Side-chain replacements in a nanobody against an archaeal anthranilate phosphoribosyltransferase

The starting design is a nanobody (VHH) modelled against an archaeal anthranilate phosphoribosyltransferase, possibly a single domain of it. All structures and outcomes here come from computation, and none is a measurement.

Target sequence: MTRAYVMLNCELGAEADVAEKLRGTDGVVDVFETIGAHDMMVVLEADNFEKAREAVTWGIQRLEKVRSTATLIRKD

Starting nanobody: QVQLVESGGGLVQAGGSLRLSCAASGSTFSEVGVGWYRQAPGKQRDFLAVIKSDGSTDYADSVKGRFTISRDNAKNTAYLQMNSLKVEDTAVYYCAAPESPYTEELYWGQGTQVTVSS

Predicted complex (target, then binder):
Amino acid sequence: MTRAYVMLNCELGAEADVAEKLRGTDGVVDVFETIGAHDMMVVLEADNFEKAREAVTWGIQRLEKVRSTATLIRKD
Amino acid sequence: QVQLVESGGGLVQAGGSLRLSCAASGSTFSEVGVGWYRQAPGKQRDFLAVIKSDGSTDYADSVKGRFTISRDNAKNTAYLQMNSLKVEDTAVYYCAAPESPYTEELYWGQGTQVTVSS
């Protein structure tokens, strides 16, 4: 299992709608809003690094009103 | 650095079909997913379809059932078969892929124009 921490910015006012869609996304285990440079944090689990990478690129980045993502994957 | 080149666009009558190609160079093509997007004038770029490194696919609702994405890893090429084309499918079509399985940033082709006439 690989855990990824995705920092996310969305369009102003879209936070609740984006969070709802994120919680319904495969592999997402937690979503919460943040204060600072990013609007939200997404915690994602996948079978391996490549699956985690693809989940961010093709599952999260494509969601409506998501402006940007920055992903950290735990290095063991 | 990865380079992506789209081809196969053109003018087609509504109800017709086109097959787009996305040729990749300088990348680890078989290890990454490839996506297709389109952009109509004055609109944001819209996601259409993805074929992931394991061969699994996903589609936007607006094209599900009409478009089929596929890949040929031996040729470093992805394809978008577009059937039952409608005037609203008129756009510039782009393919996109990350450089490697370790990077998040998508690289984009120059685009190929698809025009559907009634």

Numbering is sequential along each chain and follows no antibody scheme. The nanobody lies across the target's helix from F49 to Q61. Binder Y37, V50, K52 and L106 surround target W58, while binder G33 and S53 hydrogen-bond to target E54. In CDR2, D54 and D58 form salt bridges with target K51 and R62. In CDR3, Y102 rests on target F49, and E104 pairs with target R53 and hydrogen-bonds to target Q61, T69 and T71. Each mutant is compared with the parent sequence, the best design at that point.

Mutant 1. The S53D and L106N variant is predicted to bring neither gain nor loss, so the parent stays. In CDR2, D53 gives up serine's hydrogen bonds to target E54 and puts a negative charge near both it and target E50. In CDR3, N106 only grazes target T57 and W58, which leucine covered. New contacts, including binder Q44 against target E64, may compensate.

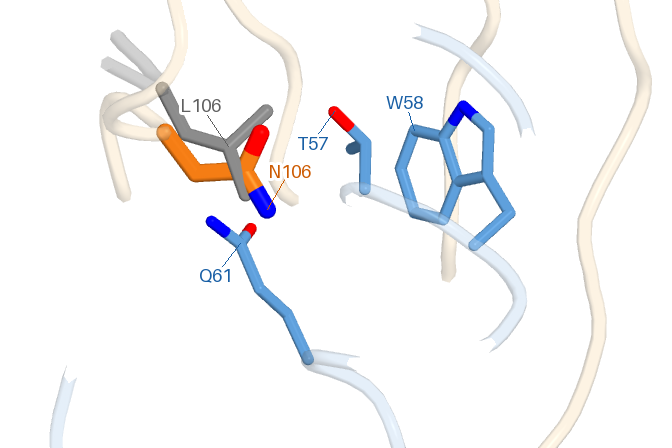
L106N beside target T57, W58 and Q61, with the old side chain gray, the new one orange and target residues blue. The close-ups each come from a single predicted structure, whose polar contacts are dashed; the description keeps to bonds found in a majority of the models.

Mutant 2. For S53N with Y102F, predicted binding is essentially unchanged, and neither is retained. Binder N53 loses the hydrogen bonds to target E54, while F102 meets target F49 as tyrosine did. That aromatic contact appears not to need the hydroxyl.

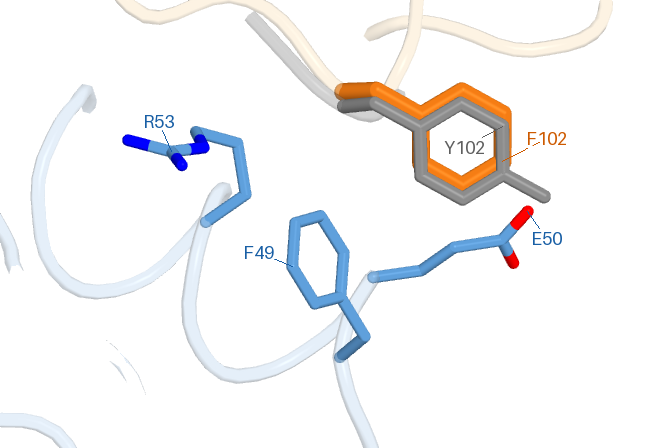
Y102F with target F49, E50 and R53.

Mutant 3. After S53I and E104D, the binder is expected to gain affinity, and this becomes the parent sequence. Binder I53 lies against target E50 and E54 and keeps the backbone hydrogen bond to E54. The shorter D104 preserves the salt bridge to target R53 and fits against the target strand at T69, A70 and T71, adding a hydrogen bond to the A70 backbone. Either replacement, or both, could be responsible.

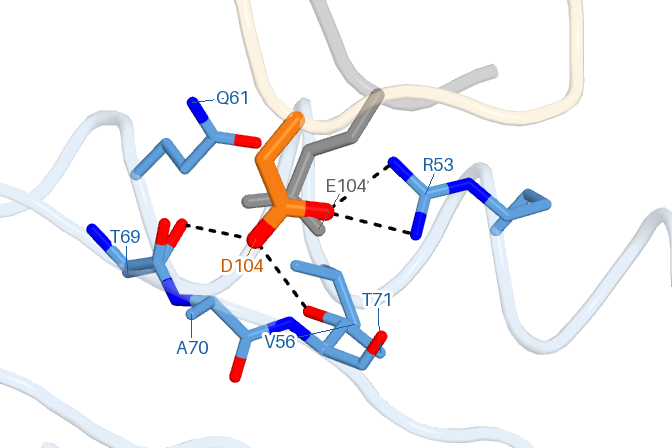
E104D among target R53, Q61, T69, A70 and T71.

Mutant 4. The D54P and Y102R variant is predicted to bind far worse and is dropped. Proline removes the binder's salt bridge to target K51, and the adjacent I53 loses its packing. Binder R102 scarcely reaches target F49, for which a charged chain is probably a poorer partner than a ring. The effects cannot be separated.

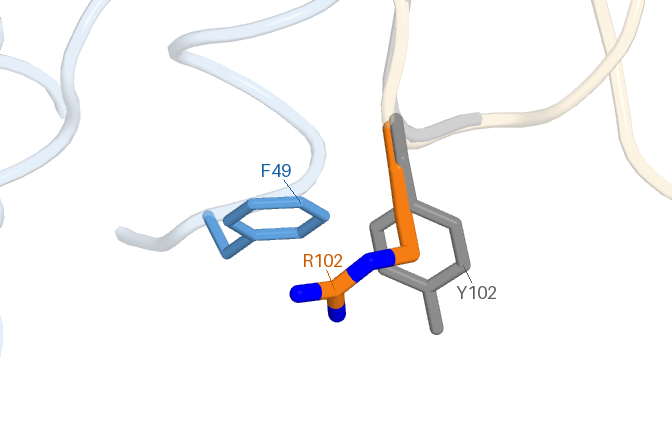
Y102R beside target F49.

Mutant 5. With T103Y and D104Y in CDR3, predicted binding is greatly weakened, and the model cannot place the binder reliably. In the parent, T103 and D104 both engage target R53, and D104 also bonds to the target strand. Tyrosine at 104 removes the charge and may be too bulky for this polar site, although T103Y could contribute.

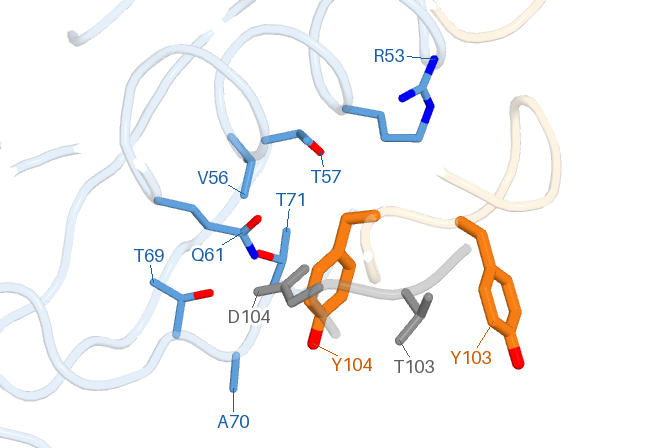
T103Y and D104Y with target R53, Q61, T69, A70 and T71.

Mutant 6. After G33L, a large loss of affinity is expected, and no dependable complex emerges. The parent's G33, in CDR1, hydrogen-bonds to target E54 through its backbone. So close an approach to the helix probably leaves no room for leucine.

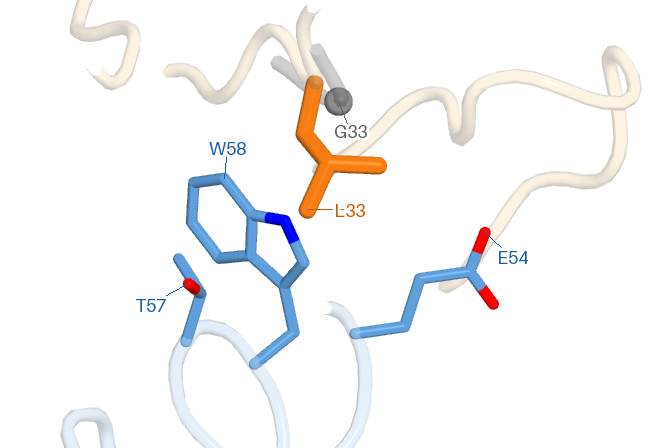
G33L near target E54, T57 and W58.

Mutant 7. The I53N variant is predicted to bind worse and is set aside. Binder N53 makes a hydrogen bond to target E50 but loses isoleucine's packing against target E50 and E54, along with the backbone bond to E54. Glutamates have nonpolar stems, and covering them seems more useful here than bonding to a charged tip.

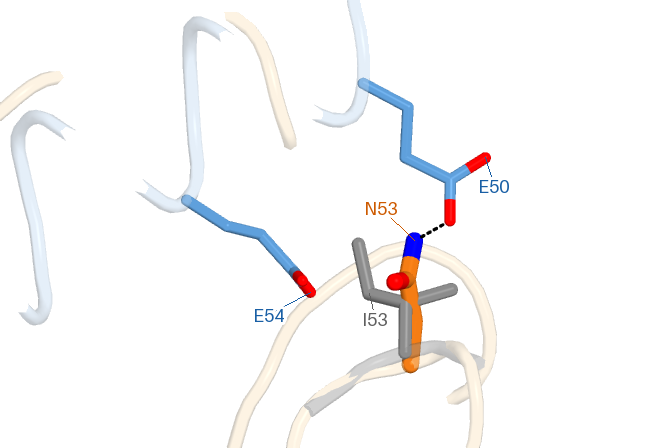
I53N with target E50 and E54.

Mutant 8. For G33N with V50H, predicted binding falls sharply and the binder's position becomes uncertain. Asparagine adds bulk where glycine approached target E54, and histidine puts a polar ring where valine touched target W58. Crowding at binder position 33 would agree with mutant 6, but V50H is not tested alone.

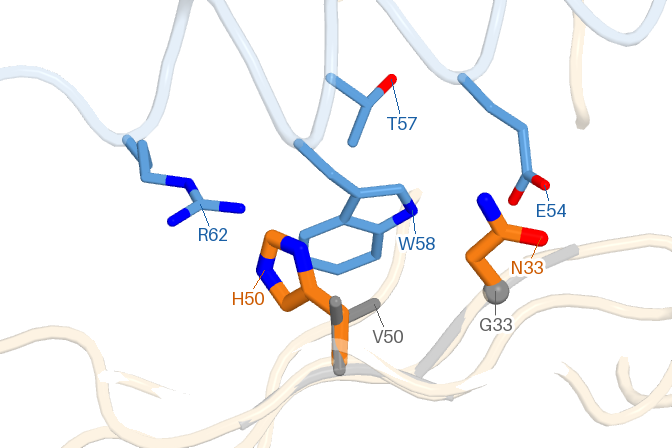
G33N and V50H, overlaid on the parent's pose, with target E54, T57, W58 and R62.

Mutant 9. After T103I, the binder is expected to lose affinity, so threonine stays. Either residue hydrogen-bonds to target R53 through its backbone. Elsewhere, binder Q44 loses a hydrogen bond to target E11, and binder D54 comes near the like-charged target E50, while binder L106 regains contact with target W58. These shifts do not clearly explain the loss.

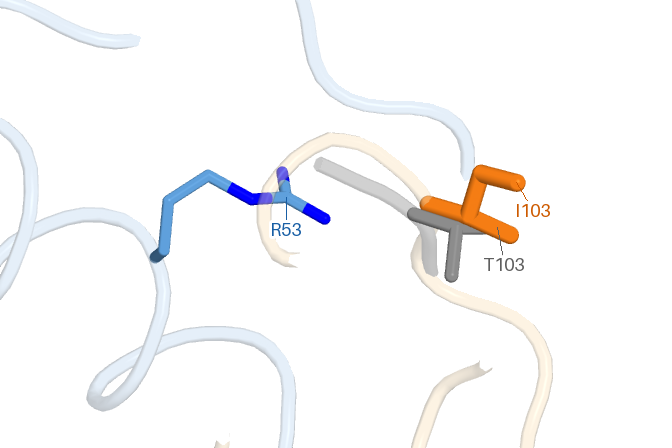
T103I beside target R53.

Mutant 10. The G33M and D58Y variant is predicted to bind far worse, with no trustworthy placement on the target. Methionine is another large residue at the binder's close approach to target E54, and tyrosine cannot supply the charge that paired with target R62. Either could be damaging.

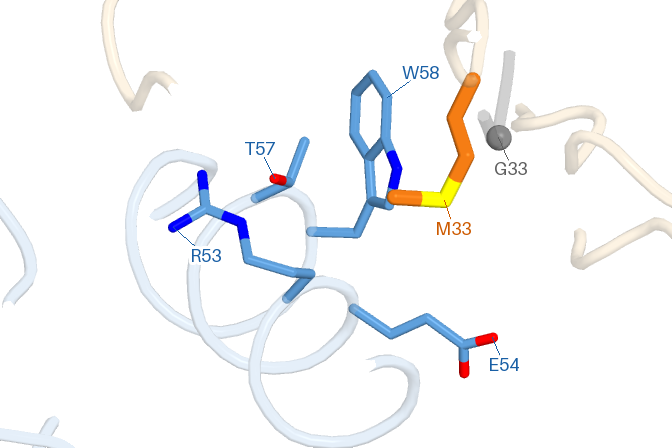
G33M with target R53, E54, T57 and W58.

Mutant 11. With D58G and D104K, predicted binding is much weaker, and no reliable binding mode is found. The binder loses the acids that paired with target R62 and R53, and lysine would bring a positive charge toward R53. Unfavorable electrostatics is a plausible cause, though neither replacement is isolated.

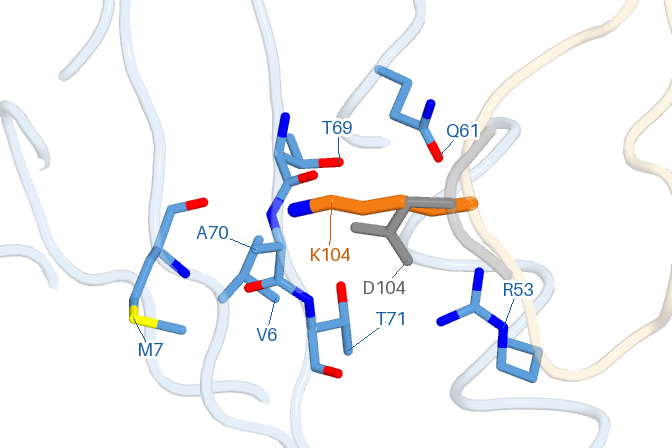
D104K, overlaid on the parent's pose, with target R53, Q61, T69, A70 and T71.

Mutant 12. After V50L and D54W, a large drop in affinity is expected. Binder L50 still touches target W58, and binder W54 spreads over target E50, K51 and E54. However, the salt bridges to target K51 and R62 both disappear, as does the backbone bond from binder I53 to target E54. The added packing apparently cannot make up for these polar contacts.

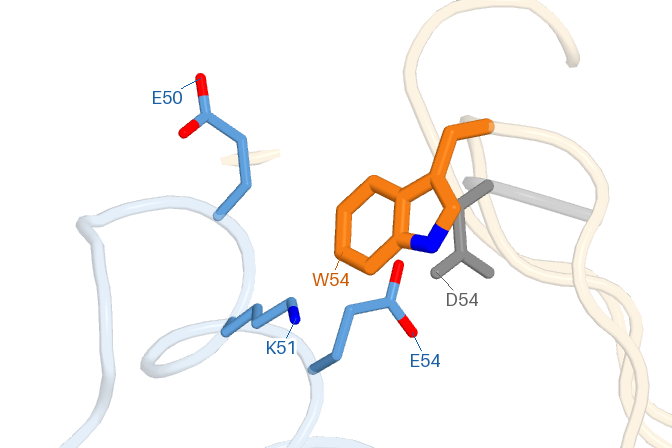
D54W with target E50, K51 and E54.

Mutant 13. The P101I variant is predicted to bind better and becomes the parent sequence. In CDR3, I101 keeps proline's backbone hydrogen bond to target R53 and adds side-chain contact with target F49 and R53. Binder L106 also settles back onto target T57 and W58. A branched hydrophobic residue probably suits the surface formed by the phenyl ring and the arginine stem.

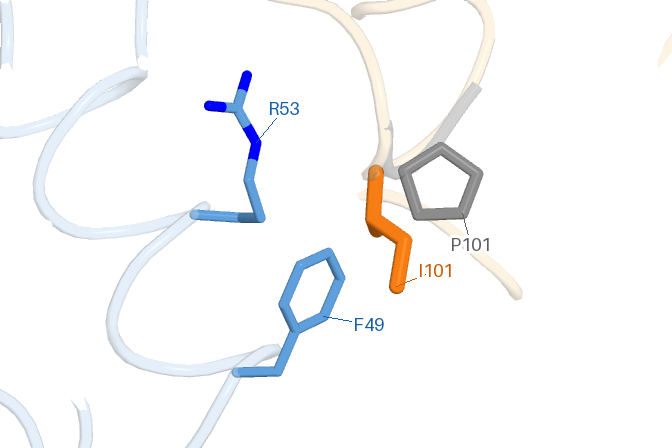
P101I with target F49 and R53.

Mutant 14. For I53N in this new parent, predicted binding is far weaker, and isoleucine is retained. Binder N53 holds the backbone bond to target E54 but no longer covers target E50 and E54. Binder I101 also loses its packing against target R53, and P98 against target W58. As in mutant 7, nonpolar contact at position 53 appears to matter.

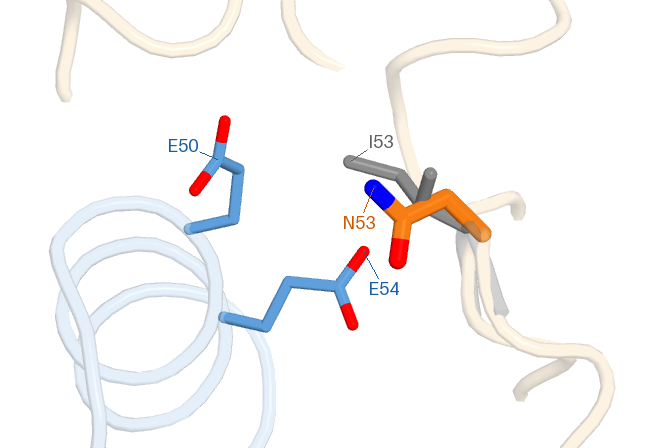
I53N beside target E50 and E54.

Mutant 15. After V34I and K52Y, the binder is expected to gain affinity, and both are carried forward. In CDR1, I34 only brushes target W58, as valine did. In CDR2, the parent's K52 touches only target E54, whereas Y52 lies against both E54 and W58. Binder I101 also reaches target E50. The new aromatic contact is a reasonable explanation, but a contribution from V34I cannot be excluded.

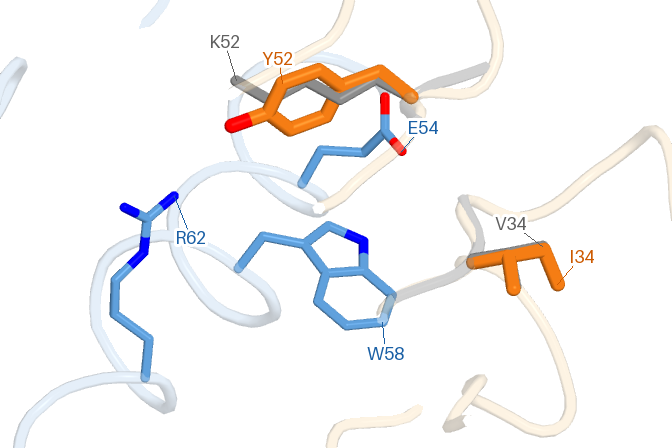
V34I and K52Y with target E54, W58 and R62.

Mutant 16. The I53L and D58Y variant is predicted to bind far worse and is dropped. Binder L53 reproduces isoleucine's contacts, but binder Y58 hardly touches target R62, which aspartate held in a salt bridge. Binder I101 also loses packing against target E50 and R53. The missing charge pair is the more visible suspect, though I53L is not cleared.

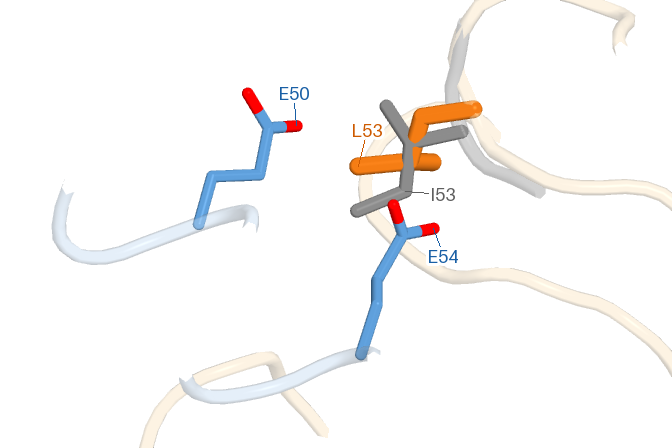
I53L with target E50 and E54.

Mutant 17. With L106I, predicted binding is weakened, so leucine stays. Binder I106 keeps contact with target T57 but trades target W58 for Q61. Branching nearer the backbone may shorten its reach toward the tryptophan. Since mutant 1 tolerated a similar loss in an earlier background, this is at best a partial explanation.

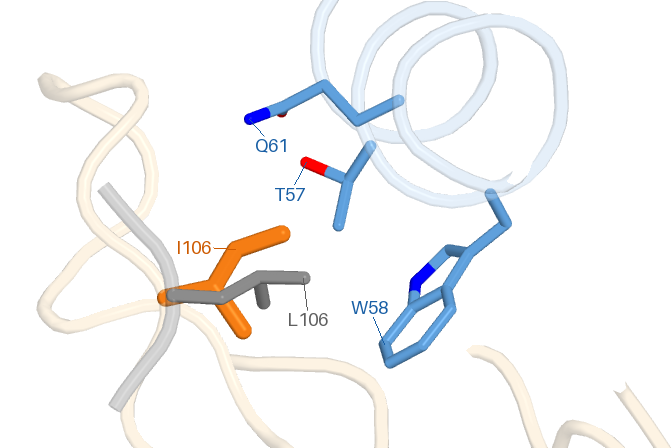
L106I with target T57, W58 and Q61.

Mutant 18. After D58W and L106M, the binder is expected to lose much of its affinity. Binder M106 covers target T57 and W58 as leucine did, but the tryptophan at binder position 58 finds no stable partner. The salt bridge to target R62 is gone, as in mutant 16, which again suggests its importance without isolating it.

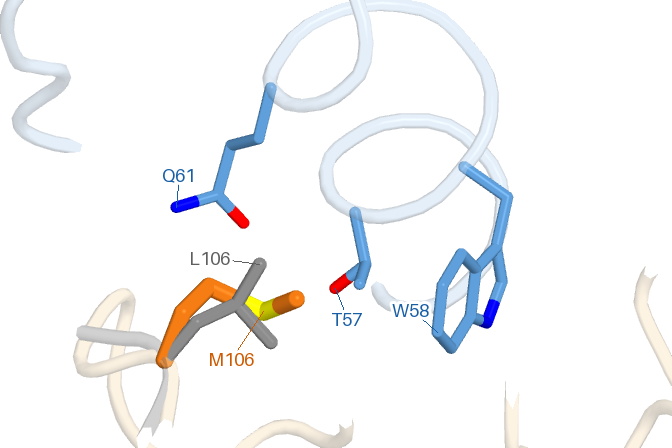
L106M with target T57, W58 and Q61.

Mutant 19. The G33E variant is predicted to bind far worse and is discarded. In this parent, G33 only skirts target E54 and W58. Glutamate packs against and hydrogen-bonds to W58, but it brings a like charge close to E54, and binder I53 loses its contacts with target E50 and E54. Repulsion may add to the crowding inferred for the other replacements at position 33.

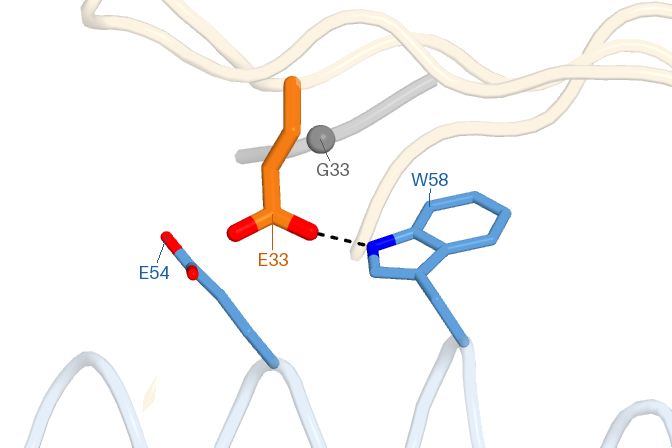
G33E with target E54 and W58.

The best design overall is mutant 15, which carries V34I, K52Y, S53I, P101I and E104D. Its modelled interface is confident, and it is predicted to bind far better than the starting design.

Final nanobody: QVQLVESGGGLVQAGGSLRLSCAASGSTFSEVGIGWYRQAPGKQRDFLAVIYIDGSTDYADSVKGRFTISRDNAKNTAYLQMNSLKVEDTAVYYCAAPESIYTDELYWGQGTQVTVSS

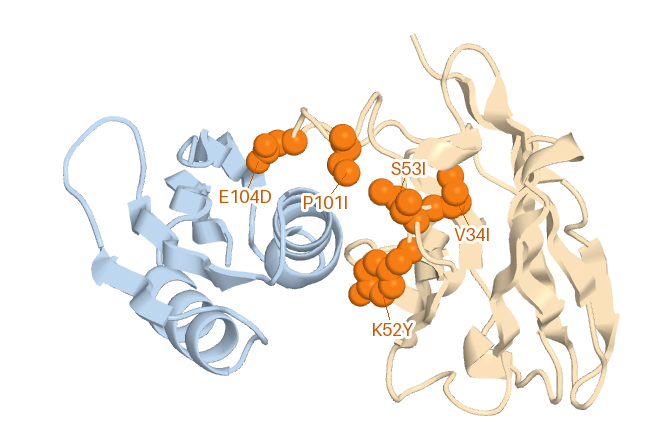
The whole final complex, with the target pale blue, the binder pale orange and the side chains that differ from the start as orange spheres.

The predictions favor a binder that covers the target helix with nonpolar side chains and meets its basic residues with acids. Isoleucines at binder positions 53 and 101, over target E50 and E54 and over target F49 and R53, have direct support from single replacements. Target W58 is covered by binder V50, Y52 and L106, with leucine preferred to isoleucine at 106. Target F49 accepts either tyrosine or phenylalanine at binder position 102.

The favored designs keep aspartates at binder positions 54, 58 and 104, facing target K51, R62 and R53, and D104 also hydrogen-bonds to target Q61, T69 and T71. Every mutant that removes one of these charges is predicted to be far worse, although each carries a second replacement. The predictions also favor glycine at binder position 33, and threonine over isoleucine at 103. They argue against added bulk at 33, asparagine in place of I53, and trading a salt bridge for a large aromatic side chain.